User: The target is a SpoIIAA-like protein from Hymenobacter, and the binder is a nanobody.

Target sequence: MTPVFANDAGELLAHPAGYALLRYRPGATDVEALAALLTRMGRLLVQRRWSYLLSDALELPTLPPACKDWMVTEWIGGRIERPPVVHVAVVQPAAVLARLSTYEMQAQAQGRTRYYHFADEPAAHAFVVARLGG

Starting nanobody: EVQLVESGGGLVQPGGSLRLSCAASGFTFSESEMHWVRQAPGKGLEWIGVIDLSGSTDYAPSLKSLVTISRDNSKNTLYLQMNSLRAEDTATYYCVRMGVGEDGMQNVHWGQGTTVTVSS

Modelled complex:
């Protein structure tokens, strides 16, 4: 895997199988750090012509309102550079309230971002590889 | 249609006990992971605990000694037993169904809530 970007909100890697790998950190409560991370993610997907993202949210905290608003408006809403359709294999947050909060945000995706949920990274990886191979 | 209806809330004195119920319909209850979540007035959501398909439970560390979650699959009913109640346990209590379908899609359903007030 090739490191692309990292900050307090997480790390972004280019996976050799042909997808972006995003790992959130507990510090993903700062909207500026989150925005920088996701902006680089969108650019990576466009530059590589990739439509699959594995989002490891295991350590994702319950997002503050500003972070949720940014993700809905800019990432889901497509204001940042990103492909028109992205498939996201999510490793679900360990924290139940984080799972509930992200569900509310994801429900606003309106088809441009498609979410698939998994308990662990191996299961999410297998899903993405199967979709890329077919 | 998935429906979750909580009941059993009310006024209780500090140190008292209360059992909440959640009647479920519109899905296969016995195959669902079920949660209890509460929200105190003016505060955020607080996760209480979960019961899985096998009846195994897990709880928020701060509440582990005070609460017990159980289920009766023959009645499609989830329960929350609360003991040694304190003023800070005053909240609206929700049952929540969370699951992931075979397509990877997340399914979240909330009850309407039942209010517990702990006051002397």
């Amino acid at each position: 895997m090739t490191p692309v970007f990292a900050n307090d909100a997480g790390e972004l890697l280019a996976h050799p199988a042909g997808y972006a790998l995003l790992r959130y950190r507990p510090g993903a409560t700062d909207v500026e750090a989150l925005a920088a991370l996701l902006t680089r993610m969108g650019r990576l997907l466009v530059q590589r012509r990739w439509s699959y993202l594995l989002s490891d949210a295991l350590e994702l905290p319950t997002l503050p309102p500003a972070c949720k608003d940014w993700m809905v408006t800019e990432w889901i809403g497509g204001r940042i550079e990103r492909p028109p359709v992205v498939h996201v294999a999510v490793v679900q947050p360990a924290a139940v309230l984080a799972r509930l909060s992200t569900y509310e945000m994801q429900a606003q995706a309106q088809g441009r971002t498609r979410y698939y949920h998994f308990a662990d990274e191996p299961a999410a990886h297998a899903f993405v590889v199967a979709r890329l191979g077919g | 249609e998935v429906q979750l209806v909580e009941s059993g809330g009310g006024l209780v004195q500090p140190g008292g006990s209360l059992r909440l119920s959640c009647a479920a319909s519109g899905f296969t209850f016995s195959e669902s992971e079920m949660h209890w979540v509460r929200q105190a007035p003016g505060k955020g959501l607080e996760w209480i605990g979960v019961i899985d398909l096998s009846g195994s439970t897990d709880y928020a560390p701060s509440l582990k000694s005070l609460v017990t979650i159980s289920r009766d699959n023959s009645k499609n009913t989830l329960y929350l037993q609360m003991n040694s109640l304190r003023a800070e346990d005053t909240a609206t209590y929700y049952c929540v169904r969370m699951g992931v379908g075979e397509d990877g899609m997340q399914n979240v359903h909330w009850g309407q809530g039942t209010t517990v007030t702990v006051s002397s």

What site does the nanobody cover?

Expert: It sits against a helical stretch of the target, including Val96, Leu97, Leu100 and Tyr103, and reaches His117 on a neighbouring strand. CDR3 makes most of the contacts, helped by CDR1 and the framework. Numbering is sequential along each chain, not by an antibody scheme. All structures and mutation effects here come from computational prediction, not measurement.

User: Each trial changes the best design so far, which I'll call the working design. What does His35→Ser in CDR1 do?

Expert: It makes a poorer predicted binder than the starting design. His35 rests against target Val96, whereas the serine variant has no reliable pose. Serine may be too short to cover that hydrophobic side chain. Histidine stays.

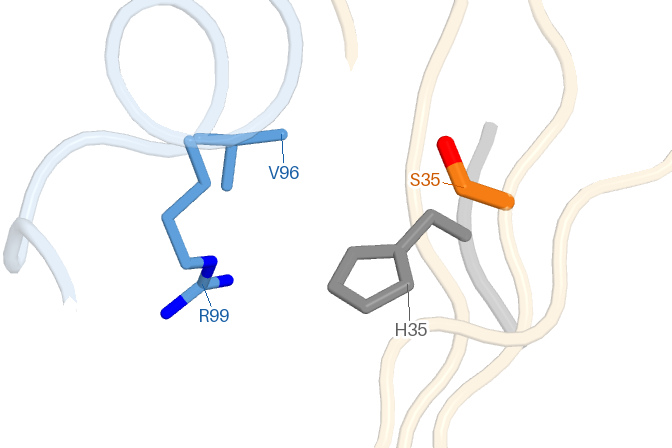
His35→Ser near target Val96 and Arg99, with the old side chain gray, the new one orange and target residues blue. These views use one predicted model apiece and draw its polar contacts as dashes; only those that persist from model to model count as bonds in the text.

User: What about Gly104→Leu in CDR3?

Expert: This variant scores below the working design and is dropped. Gly104 forms a backbone-to-backbone hydrogen bond with target His117, and with leucine the nanobody cannot be placed with confidence. The loop may need glycine's flexibility or small size to approach the strand.

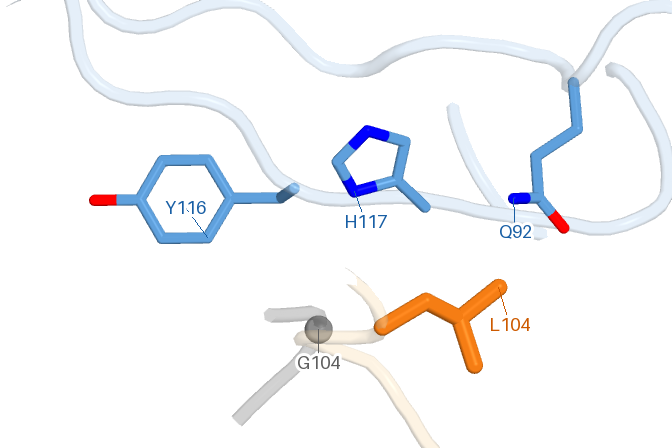
Gly104→Leu laid onto the earlier pose, with target Gln92, Tyr116 and His117.

User: And Val100→Ser, in the same loop?

Expert: It is a poorer predicted binder, so valine remains. Val100 lies against target His117, and the smaller, polar serine plausibly gives up that packing. The variant's pose is too uncertain to confirm this.

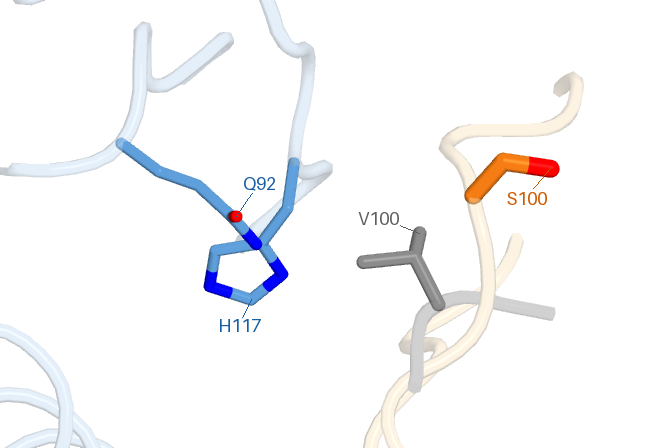
Val100→Ser beside target Gln92 and His117.

User: How does Gln106→Gly in CDR3 fare?

Expert: It scores far above the starting design and becomes the working design. The glutamine touched target Tyr103 and His117 and hydrogen-bonded to the latter. Glycine instead uses its backbone to hydrogen-bond to the target's own Gln106. Binder Met98 also gains contact with target Tyr103, and binder Met105 with target Gln106. Removing the side chain seems to let the loop settle against the helix, so even a residue with several contacts can obstruct a better fit.

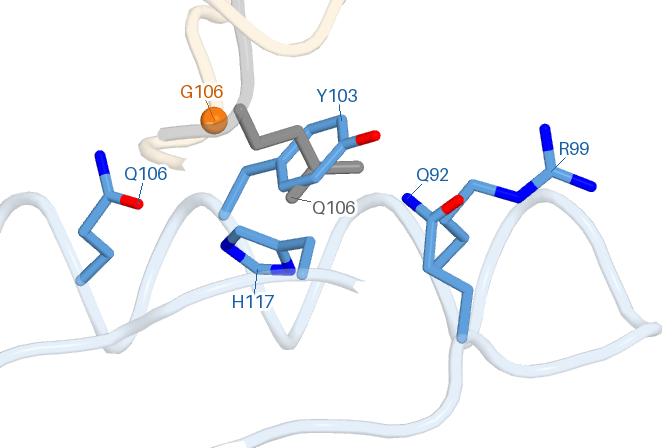
Binder Gln106→Gly among target Gln92, Arg99, Tyr103, Gln106 and His117.

User: What happens with Gly106→Asn?

Expert: The result is a far poorer predicted binder, and glycine is kept. Where glycine's backbone bonded to target Gln106, asparagine leaves no dependable pose. Although shorter than glutamine, it may still crowd the helix or restrict the loop's backbone.

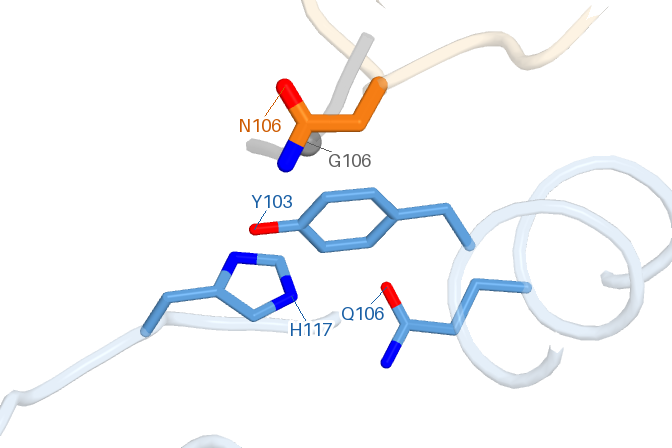
Gly106→Asn with target Tyr103, Gln106 and His117.

User: And Asn107→Leu, next door?

Expert: That gives a better predicted binder, and the mutation is carried forward. Both residues only graze target Tyr103, and binder Val108 loses its contact with target Leu100. The contacts do not explain the gain.

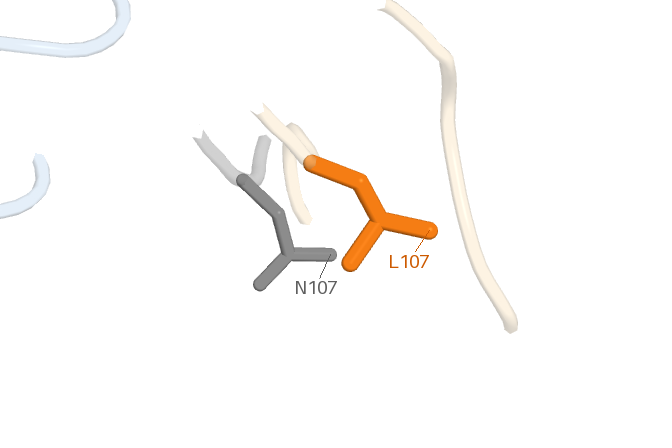
Asn107→Leu, with no target residue close enough to be drawn.

User: What does Met105→Leu in CDR3 do?

Expert: It scores below the working design, so methionine stays. Either side chain lies against target Gln106, and binder Val108 even regains target Leu100. Branched leucine may fit less comfortably than flexible methionine, but the contacts show no clear cause.

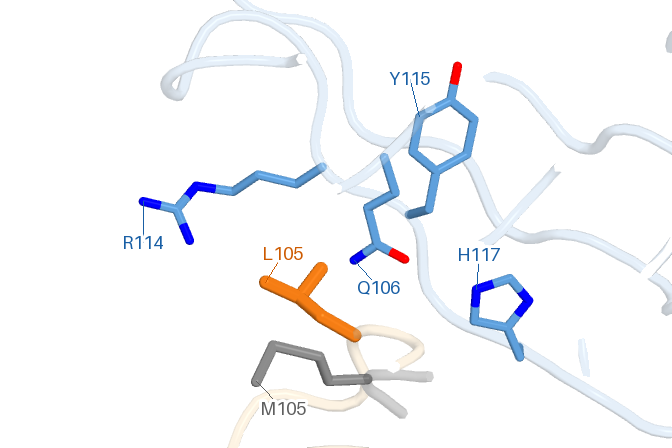
Met105→Leu near target Gln106, Arg114, Tyr115 and His117.

User: How about Gly104→Ile?

Expert: This one scores far below the working design and is set aside. Glycine's backbone bond to target His117 is present beforehand, but no trustworthy pose emerges with isoleucine. Together with the leucine trial, this suggests that bulky hydrophobic side chains do not suit this point in the loop.

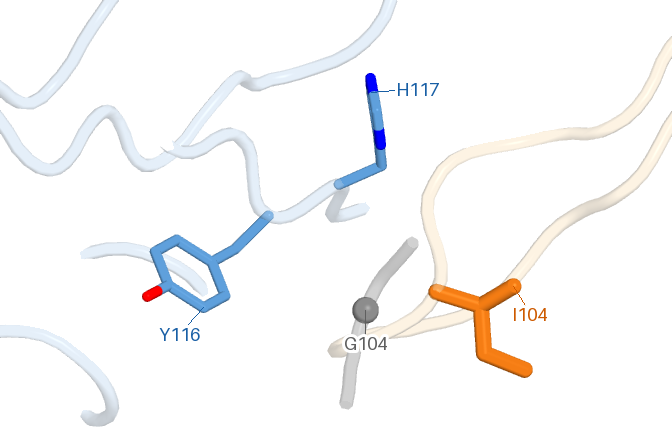
Gly104→Ile beside target Tyr116 and His117.

User: What comes of Gly106→Gln?

Expert: Restoring the starting residue makes a far poorer predicted binder. Glycine's backbone bond to target Gln106 gives way to an uncertain placement of the whole nanobody. The preference for glycine therefore holds with Leu107 present, and the working design is unchanged.

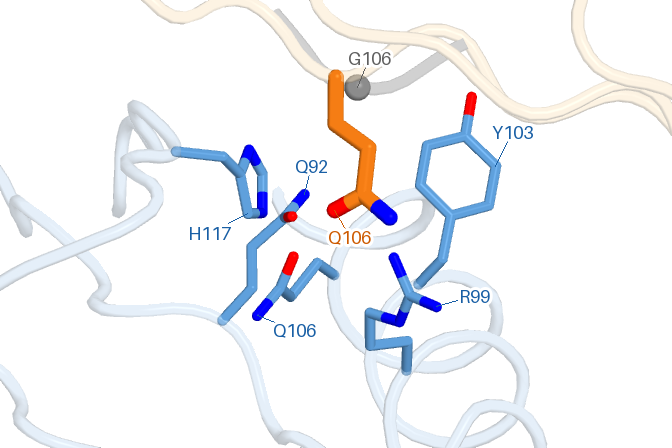
Gly106→Gln among target Gln92, Arg99, Tyr103, Gln106 and His117.

User: And Glu33→Tyr in CDR1?

Expert: The tyrosine variant scores below the working design and is not kept. Glu33 forms a salt bridge with target Arg99. Tyrosine instead meets target Tyr103, Gln106 and Ala107, hydrogen-bonding to Gln106, with the nanobody in a different pose. Those contacts belong to another arrangement, apparently a less favorable one, so they cannot be counted as additions to the old interface.

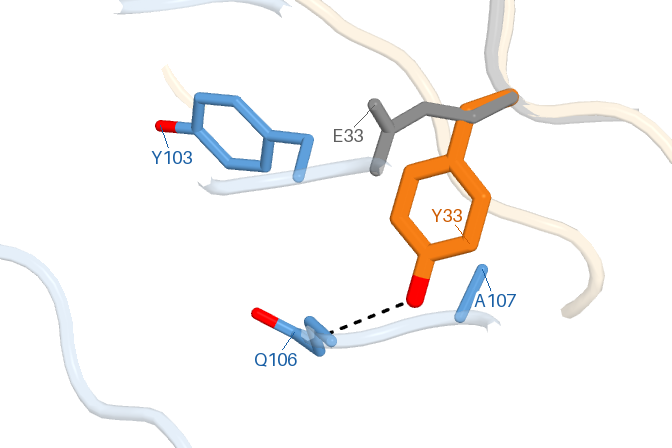
Glu33→Tyr with the old binder laid onto the new pose, showing target Tyr103, Gln106 and Ala107.

User: What about Met105→Asn?

Expert: It is a better predicted binder and takes over as the working design. Methionine simply leaned on target Gln106. Asparagine keeps that contact, adds target Tyr115, and hydrogen-bonds to the backbones of target Gln106, Thr113 and Tyr115. Its amide can both donate and accept hydrogen bonds, which probably suits the exposed backbone between helix and strand in a way that neither methionine nor leucine can.

Elsewhere, binder Val37 gains contact with target Leu97, binder Met98 reaches target Arg99, and the backbone of binder Asp103 bonds to target Arg114. In exchange, binder Glu33 loses its salt bridge, and binder His35 and Met98 leave target Val96.

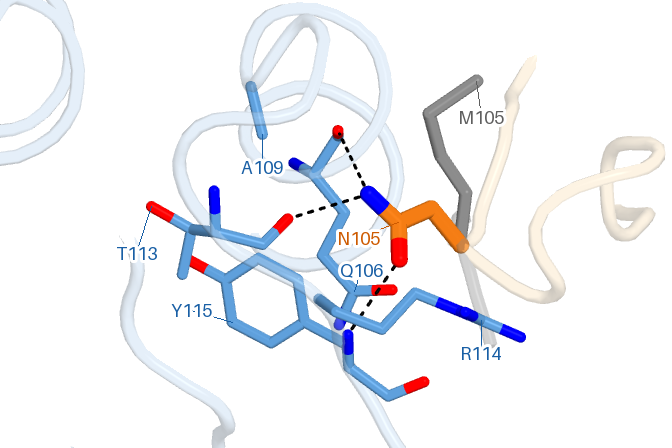
Met105→Asn with the old binder laid onto the new pose, showing target Gln106, Ala109, Thr113, Arg114 and Tyr115.

User: How does Met98→Leu in CDR3 compare?

Expert: It scores below the working design, which keeps Met98. Methionine spans target Arg99, Leu100 and Tyr103, while leucine touches only the latter two. Both are hydrophobic, so the longer reach of methionine is the likely difference.

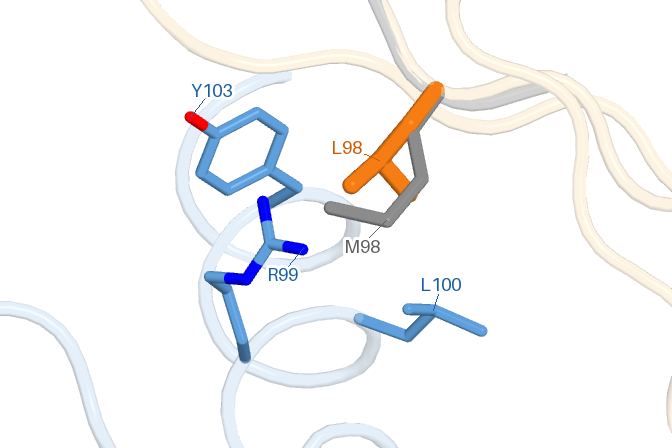
Met98→Leu against target Arg99, Leu100 and Tyr103.

User: What does Gly106→Ala do?

Expert: Alanine makes a far poorer predicted binder and is rejected. In the working design, glycine's backbone hydrogen-bonds to target Gln106 and to the backbone of target Ala107. Alanine trades those bonds for packing against target Tyr103 and Gln106. Binder Asn105 loses both its bond and its packing with target Gln106, and binder Val37 loses target Leu97, although binder Trp110 gains target Leu100. Even a methyl group seems enough to disturb the loop's close approach.

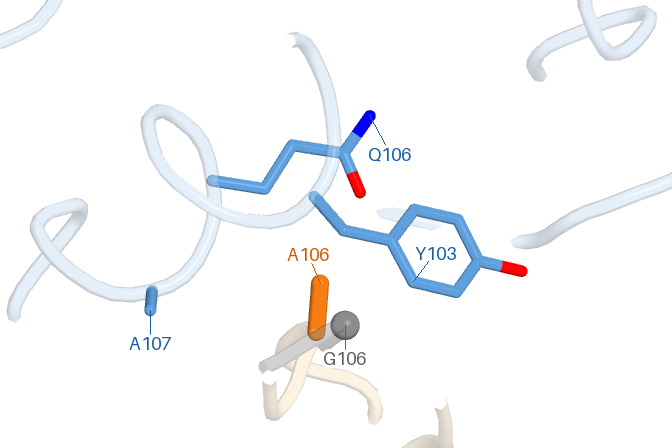
Gly106→Ala with target Tyr103, Gln106 and Ala107.

User: And Leu107→Ser?

Expert: It scores about level with the working design, so leucine stays. Either residue only brushes target Tyr103 and Ala107. Since small, polar serine does about as well, the earlier gain from Asn107→Leu is hard to attribute to hydrophobic packing.

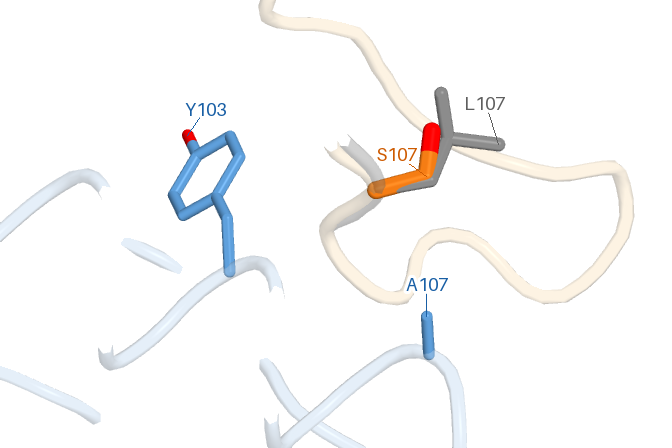
Leu107→Ser near target Tyr103 and Ala107.

User: What happens with Ser56→Asp in CDR2?

Expert: The variant is about as good a predicted binder as the working design, and serine is retained. Neither residue has a consistent contact with the target, which probably explains why the added charge matters little.

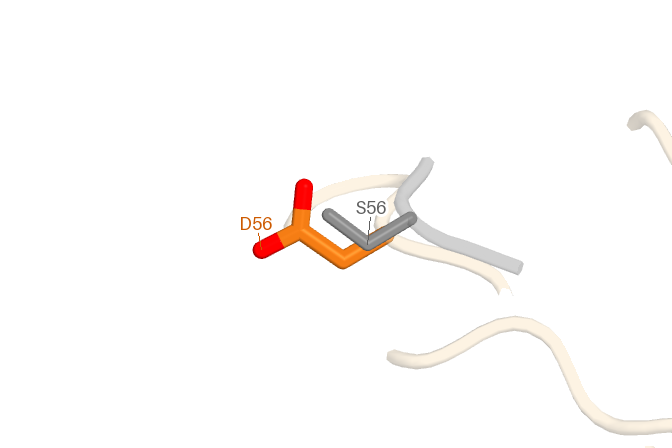
Ser56→Asp, with no target residue near enough to be drawn.

User: How about Val108→Asn in CDR3?

Expert: It scores far below the working design, so valine is kept. Val108 nestles against target Leu100, Tyr103 and Glu104, while the asparagine variant has no convincing pose. An amide is probably costly to bury on this largely nonpolar patch, unlike at binder position 105, where it finds backbone partners.

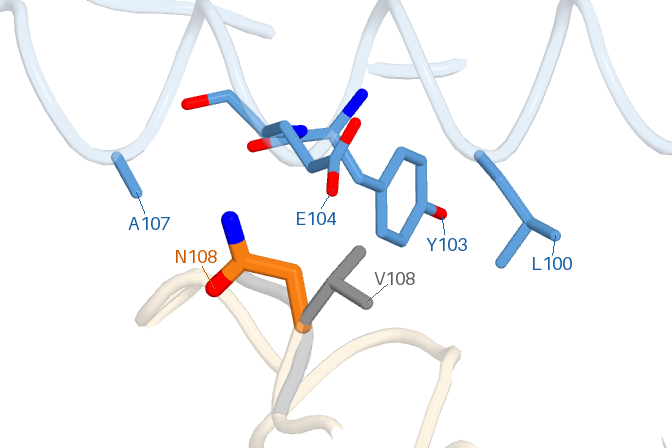
Val108→Asn laid onto the earlier pose, with target Leu100, Tyr103, Glu104 and Ala107.

User: Which design is best overall?

Expert: The one carrying Gln106→Gly, Asn107→Leu and Met105→Asn. It is a far better predicted binder than the starting design, and its interface is modelled with confidence.

Its sequence: EVQLVESGGGLVQPGGSLRLSCAASGFTFSESEMHWVRQAPGKGLEWIGVIDLSGSTDYAPSLKSLVTISRDNSKNTLYLQMNSLRAEDTATYYCVRMGVGEDGNGLVHWGQGTTVTVSS

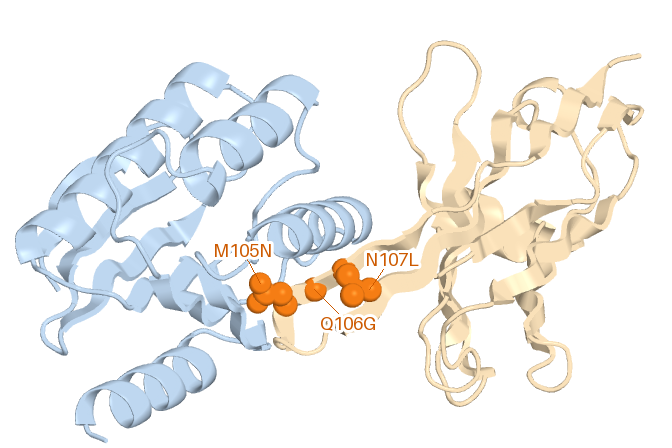
The whole final complex, with the target pale blue, the binder pale orange and side chains that differ from the start as orange spheres.

User: So what does this target want from a binder?

Expert: The predictions favor a CDR3 that lies close against the target helix and links it to the adjacent strand. That calls for glycine at binder position 106, whose backbone bonds to the helix, and asparagine at 105, whose amide bonds to backbone on both sides.

They also favor hydrophobic cover for target Leu100 and Tyr103, from a long methionine at binder position 98 and a compact valine at 108. In the binder's framework, Val37 and Trp47 cover the target's Val96 and Leu97 patch, and Trp110 hydrogen-bonds to target Glu104, though no trial tests these framework residues. Binder positions 56 and 107 tolerate aspartate and serine, respectively.

The changes to avoid most in the binder are a side chain at 106, bulk at 104 and a polar amide at 108. Serine at 35 or 100, leucine at 98 or 105, and tyrosine at 33 also weaken predicted binding in the designs where they are tried.